# Mutating a nanobody against an HxlR-family transcriptional regulator

A helical tryptophan, with a tyrosine beside it, marks the site examined here on a bacterial transcriptional regulator of the HxlR family. Charged side chains surround this aromatic pair, and a loop leads from it to a neighbouring helix. The binder was a 116-residue nanobody (VHH). None of the designs was made or assayed; all structures and outcomes are computed predictions.

Target sequence: MTKKDKSAYCPVDYAFQRIGGKYKGRILWYLKDGIMRYGELKRIVEGITPKMLTQTLRELESDELIRRKVYKEVPPRVEYRLSETGKELVPFIDQMRIWGEKQMALD

Starting nanobody: QVQLQESGGGLVQPGGSLRLSCAASGDVSRIIMLGWYRQSPGKQRELVATIFSDGDTNHVYSVKGRFTISRENAKNAWYLQMNSLKPEDTGVYYCHAHLRGLGESWGQGTQVTVSS

This is the structural model for those sequences.
Amino acid sequence: MTKKDKSAYCPVDYAFQRIGGKYKGRILWYLKDGIMRYGELKRIVEGITPKMLTQTLRELESDELIRRKVYKEVPPRVEYRLSETGKELVPFIDQMRIWGEKQMALD
Amino acid sequence: QVQLQESGGGLVQPGGSLRLSCAASGDVSRIIMLGWYRQSPGKQRELVATIFSDGDTNHVYSVKGRFTISRENAKNAWYLQMNSLKPEDTGVYYCHAHLRGLGESWGQGTQVTVSS
């Protein structure tokens, strides 16, 4: 998931290459109100495996949508937060959530 | 539909203690994580502590050892015990729940003021 398509630079395609997939939007949503630790994200993102969580967080960090901070303590504490660019996505994710809730009610 | 209501805020001297309560009503089985947040004047709201439905807890470094989040299952109530309070703990404290399906609910907030 490290390759990005350089075709004609459609802005919508650019966005989905960075936030698409099963977990990225959910992780960004859970980070909207502040810092979360790896274990907390693993618990709250239902169904995610440690391998998928680690890979997804690495991709989000590489795209500069989140920041990772490691504190020296025993055991080591690792925290994640939205970057300023990542915070800009929260209103769009919220609108998608609202739309999804309406669609699920019709099912 | 989950409703949250905080109580227990007030004015306290440095070094003092307070216990905040959060009462939940409605479809409380949807709560997967409950957190206490605080907002100091002129600052953005920040997470203080969390507790998951399985009882696991976490506290941010600045309050670790001084604050304890807990749950009383029989009453659908959560607590934040705040000891050794400092002036920098002053702010509005909010109870917040993450719900299954990316839902959320916020309480209205309770003021905590730490001043001599």

Residues are numbered sequentially along each chain, not by an antibody convention. In the starting model, the nanobody's CDR3 lay against target W29 and Y30, CDR1 against M36 and I44, and CDR2 against R37, E40 and R43. Each step mutated the running best and was compared with it.

## 1. G103->K

The CDR3 mutation G103->K outperformed the starting design in silico and became the running best. The glycine had made no steady contact, whereas the lysine rested against target E101. Its long, positive side chain plausibly suited that acidic neighbour, although no salt bridge was seen. In CDR2, binder D56 also gained a salt bridge, and T57 a backbone hydrogen bond, with target R37.

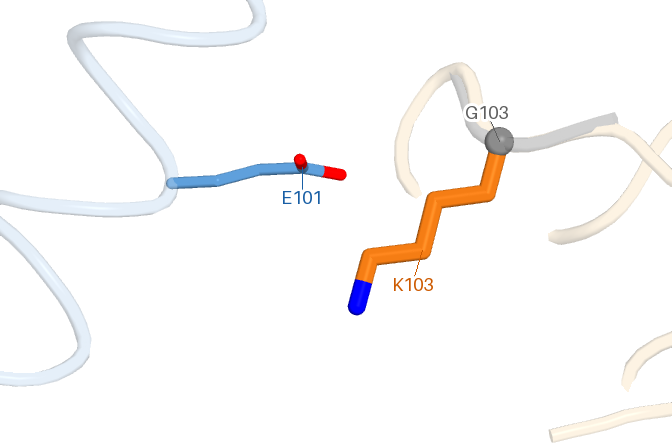
G103->K beside target E101, with the old side chain in gray, the new one in orange and target residues in blue. Only one of the repeated predictions is pictured each time, with dashes for its possible hydrogen bonds; the text counts only contacts that most of the models share.

## 2. L102->M

With L102->M, also in CDR3, the design outperformed the running best in silico and replaced it. Methionine kept the leucine's contacts with target R26, W29, Y30 and R97 and added a backbone hydrogen bond to R97. An unbranched, flexible side chain may settle more easily among these rings and arginine stems. Elsewhere, binder W106 gained contact with target D33, and binder D56 lost its bridge to R37.

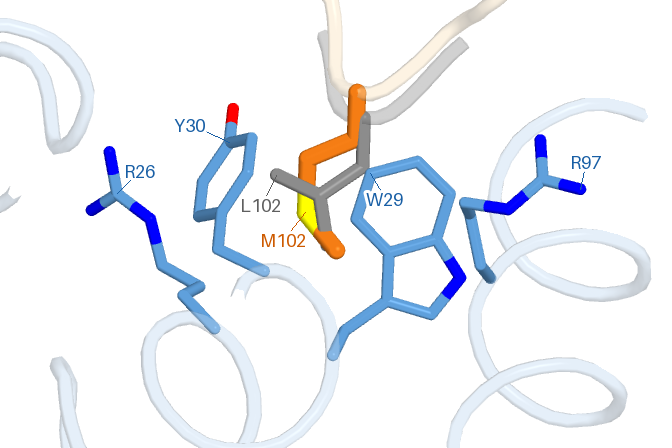
L102->M among target R26, W29, Y30 and R97.

## 3. F52->R, D54->E and R100->W

Together, F52->R and D54->E in CDR2 and R100->W in CDR3 underperformed heavily in silico and were discarded. Binder F52 had lain against target E40 and R43; the arginine hydrogen-bonded to the R43 backbone but brought like charges together. Binder positions 54 and 56 both lost salt bridges to R43, and W100 touched target E46 without the former charge pairing. Poorer electrostatics is a plausible cause, but no single mutation can be blamed.

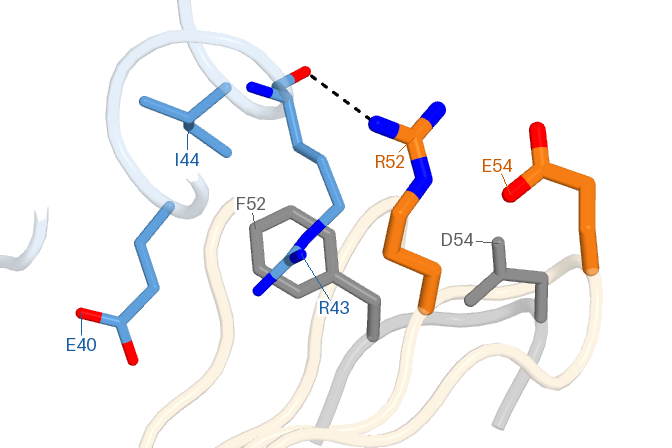
F52->R and D54->E near target E40, R43 and I44.

## 4. H96->Y

H96->Y, at the base of CDR3, underperformed the running best by a wide margin in silico and was dropped. The histidine had only grazed target D33, and the variant could not be placed reliably on the target. So light a contact does not explain the result, although the larger ring may have lacked room.

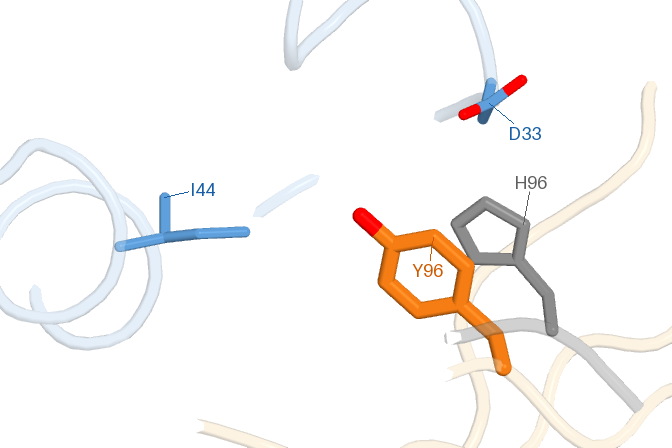
H96->Y with target D33 and I44.

## 5. M102->W

Introducing M102->W in CDR3 gave a design that greatly underperformed in silico, so methionine stayed. The tryptophan still met target R26, W29 and R97 and newly reached G25 and I93, but it lost Y30 and the backbone hydrogen bond to R97. The rigid indole probably could not sit as methionine had, and touching additional residues did not compensate.

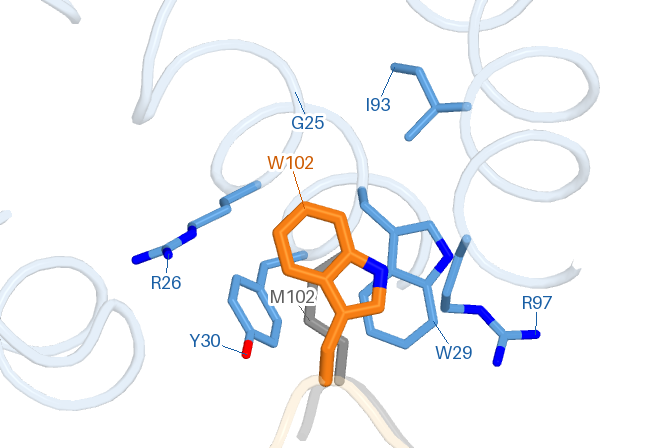
M102->W among target G25, R26, W29, Y30, I93 and R97.

## 6. T57->P

The CDR2 mutation T57->P performed on a par with the running best in silico and was not adopted. Neither threonine nor proline held a steady contact with the target. The adjacent binder D56 stopped lying against target R43, at no evident cost.

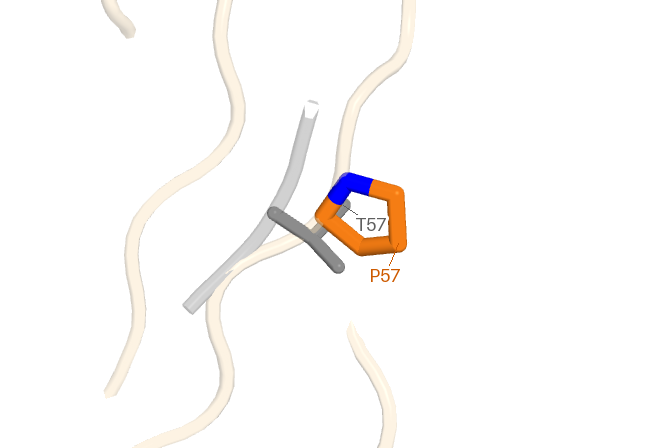
T57->P, with no target residue near enough to be drawn.

## 7. G101->E

G101->E in CDR3 left in silico performance essentially unchanged, and the glycine was retained. The binder's glycine had brushed target E46; the glutamate formed a backbone hydrogen bond with it, while binder M102 lost its own to target R97. The gain and loss may have offset each other, or neither may have mattered much.

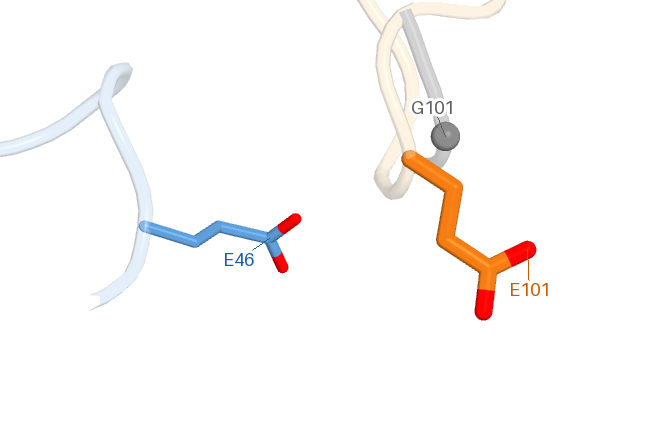
Binder G101->E next to target E46.

## 8. I32->F, R100->V and E104->K

A variant combining I32->F in CDR1 with R100->V and E104->K in CDR3 underperformed severely in silico and was set aside. No dependable binding arrangement emerged. Previously, binder I32 had skimmed target I44 and E46, R100 had paired with E46, and E104 had lain on W29 while bridging to K32. Valine cannot form a salt bridge, and a lysine at 104 might be repelled by target K32 despite the nearby D33. The individual effects were not separated.

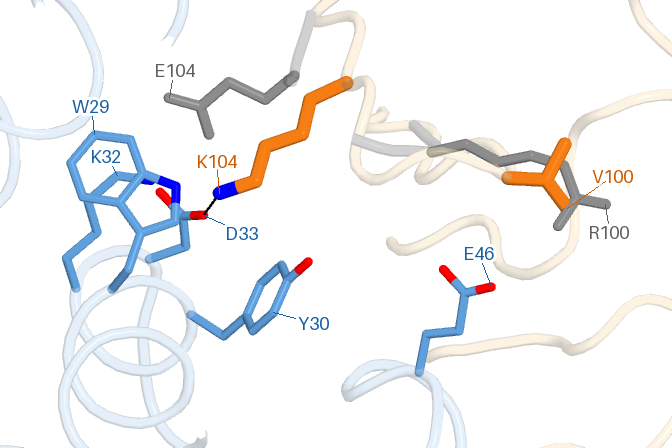
E104->K and R100->V with target W29, Y30, K32, D33 and E46.

## 9. I32->F, T50->P and F52->L

When I32->F in CDR1 was joined by T50->P and F52->L in CDR2, the design markedly underperformed in silico and was rejected. Binder F32 made fuller contact with target I44 and E46. However, proline removed the hydrogen bond from binder T50 to target E40, and L52 no longer held E40 or R43. Binder N58 also lost packing with target R37, and M102 with Y30. A loosened CDR2 may have outweighed the CDR1 gain, though the mutations were assessed only together.

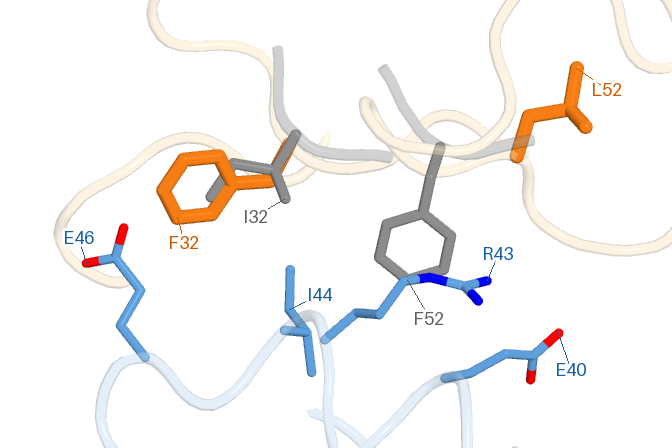
I32->F and F52->L near target E40, R43, I44 and E46.

## 10. R100->K

R100->K in CDR3 roughly matched the running best in silico and was not carried forward. The arginine's salt bridge to target E46 gave way to a glancing contact. Binder N58 lost its hold on target E40, while binder D56 regained its bridge to R37. The E46 pairing thus seemed dispensable, at least with these accompanying changes.

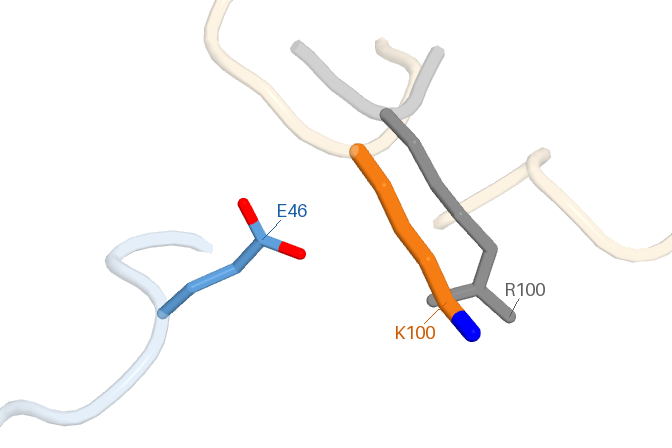
R100->K beside target E46.

## 11. D56->E

The CDR2 mutation D56->E made no appreciable difference in silico, and aspartate was kept. Both acids lay against target R43 and formed a salt bridge with it. The flexible arginine presumably accommodated the extra methylene group.

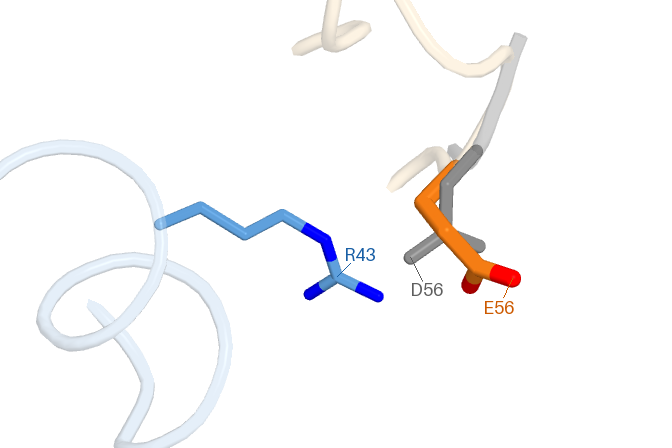
D56->E beside target R43.

## 12. M102->F

M102->F in CDR3 fell far behind, underperforming the running best in silico, and was not retained. Phenylalanine touched target R26, W29, Y30 and R97 as methionine had, but lacked the backbone hydrogen bond to R97. Binder M33 also lost target I44, and binder R100 its bridge to E46. Steps 7 and 10 had tolerated loss of the hydrogen bond and the bridge separately, so a stiff ring disturbing the wider fit seems the likelier explanation.

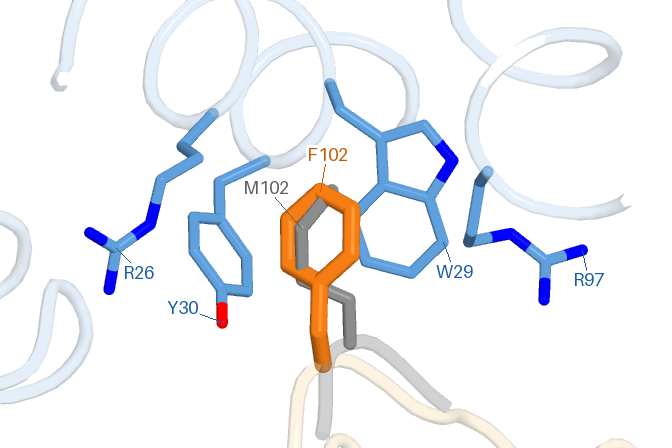
M102->F among target R26, W29, Y30 and R97.

## 13. E104->Y

The design carrying E104->Y in CDR3 underperformed sharply in silico and was abandoned. Its position on the target could not be established with confidence. The glutamate had rested on target W29 and formed a salt bridge with K32, despite lying close to the like-charged D33. Together with step 8, this suggested that the position needed its negative charge, although tyrosine's bulk could also have interfered.

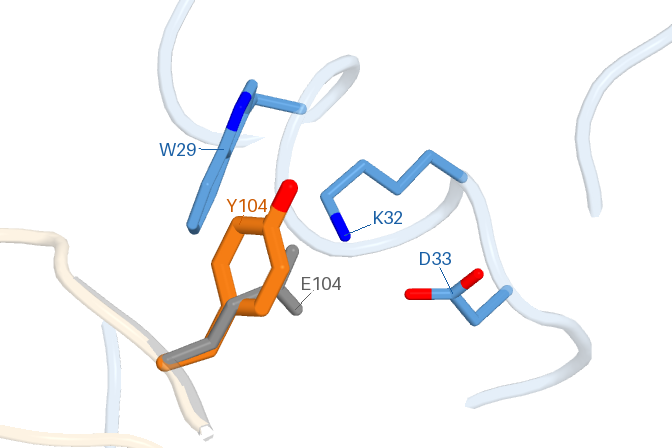
E104->Y, with the variant overlaid on the earlier design's pose, near target W29, K32 and D33.

## 14. M102->G

Removing the CDR3 side chain with M102->G caused substantial underperformance in silico, and the running best stood. Glycine only brushed target Y30 and E46, giving up the packing against R26, W29 and R97. Binder H98 and E104 lost their packing on W29, and R100 its bridge to E46. New hydrogen bonds, from binder Q44 to target K87 and binder E104 to target W29, did not make up for this. Methionine appeared to anchor the surrounding loop.

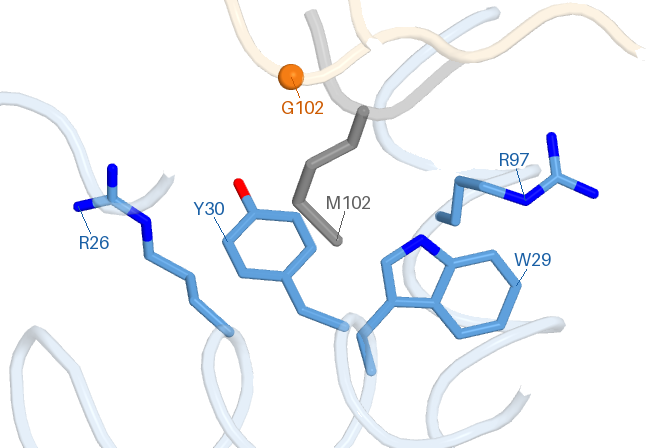
M102->G with target R26, W29, Y30 and R97.

## 15. F52->I, N58->P and H98->V

The combination of F52->I and N58->P in CDR2 with H98->V in CDR3 outperformed the running best in silico and took its place. The nanobody shifted on the target. Binder position 52 kept target E40 but exchanged R43 for M36, while position 98 kept W29 and Y30 but exchanged I44 for D33. Proline gave up the hydrogen bonds from binder N58 to target R37 and E40; the T50 bond to E40 and the D56 packing against R43 also disappeared.

In return, binder M33 met target D33, and framework Y37 hydrogen-bonded to D33 and the K32 backbone. The smaller, branched side chains may have let the nanobody settle against this stretch of the target, but the gain can be credited only to the set.

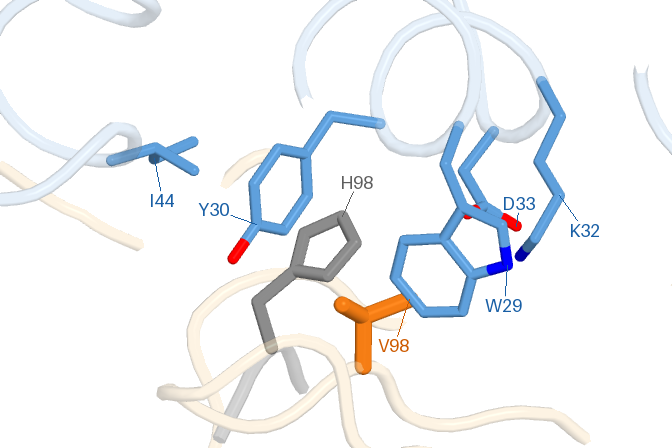
H98->V near target W29, Y30, K32, D33 and I44.

## 16. V98->R

V98->R in CDR3 strongly underperformed the new running best in silico and was discarded. Valine had nestled against target W29, Y30 and D33, whereas the arginine variant yielded no trustworthy model of the complex. Although D33 offered an opposite charge, arginine was probably too long, or too costly to bury, in a space that had accepted histidine and valine.

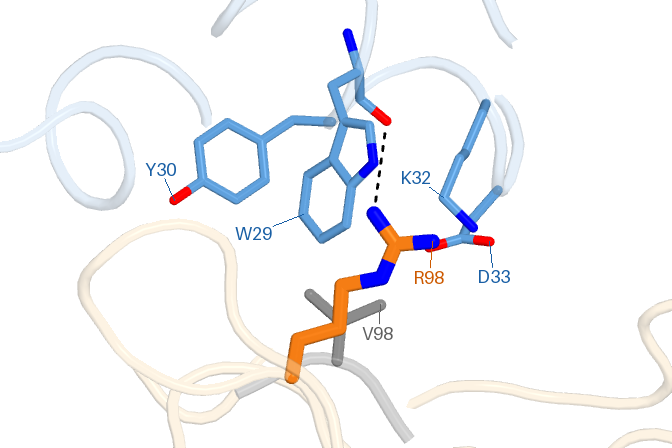
V98->R near target W29, Y30, K32 and D33.

## 17. T57->P

Applied to the altered CDR2, T57->P outperformed the running best in silico and was kept. Again, neither residue made steady contact with the target. Binder I32 gained target Y30, and I52 gained G34 and a backbone hydrogen bond to R43; binder D54 lost its bridge to R43, and V98 its contact with D33. The contrast with step 6 suggested an indirect, context-dependent effect, perhaps because consecutive prolines at 57 and 58 constrained the backbone.

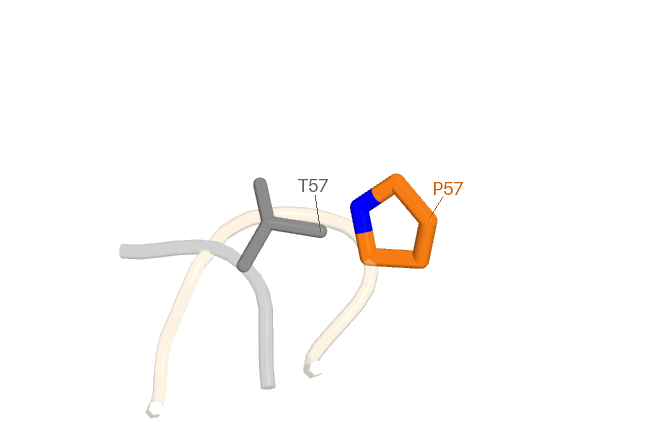
T57->P in the altered CDR2, with no target residue close enough to show.

## The best design and what the predictions favor

The best design came from step 17 and carried F52->I, T57->P, N58->P, H98->V, L102->M and G103->K. It far outperformed the starting nanobody in silico, and its interface was predicted with confidence.

Final nanobody: QVQLQESGGGLVQPGGSLRLSCAASGDVSRIIMLGWYRQSPGKQRELVATIISDGDPPHVYSVKGRFTISRENAKNAWYLQMNSLKPEDTGVYYCHAVLRGMKESWGQGTQVTVSS

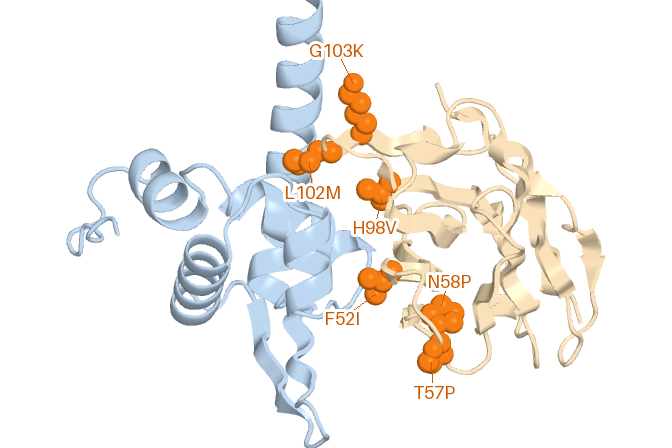
The whole final complex, with the target in pale blue, the nanobody in pale orange and side chains that differ from the start as orange spheres.

The predictions favor an interface centred on target W29 and Y30. Binder position 102 needed a medium-sized aliphatic side chain against these rings and R26 and R97, with methionine preferred to leucine. Beside it, a compact residue suited position 98. Glutamate suited position 104, resting on W29 and finally bridging to target K32 and R97. Lysine was favored over glycine at 103, although it held no steady contact in the final model.

Along the adjoining loop and helix, the final model paired target D33 with hydrogen-bonding groups from binder Y37, T50 and H96, and target E40 with binder S53 and H59. Nonpolar binder I32, M33 and I52 covered the patch around target M36 and I44. Prolines at 57 and 58 probably contributed through backbone shape. Salt bridges to target R43 and E46 were absent from this model and appeared optional.

The predictions disfavor aromatic residues or glycine at binder position 102, arginine at 98, tyrosine at 96, and replacing the acid at 104. On this target they favor side chains that fit closely around the aromatic pair over bulkier ones that merely reach further.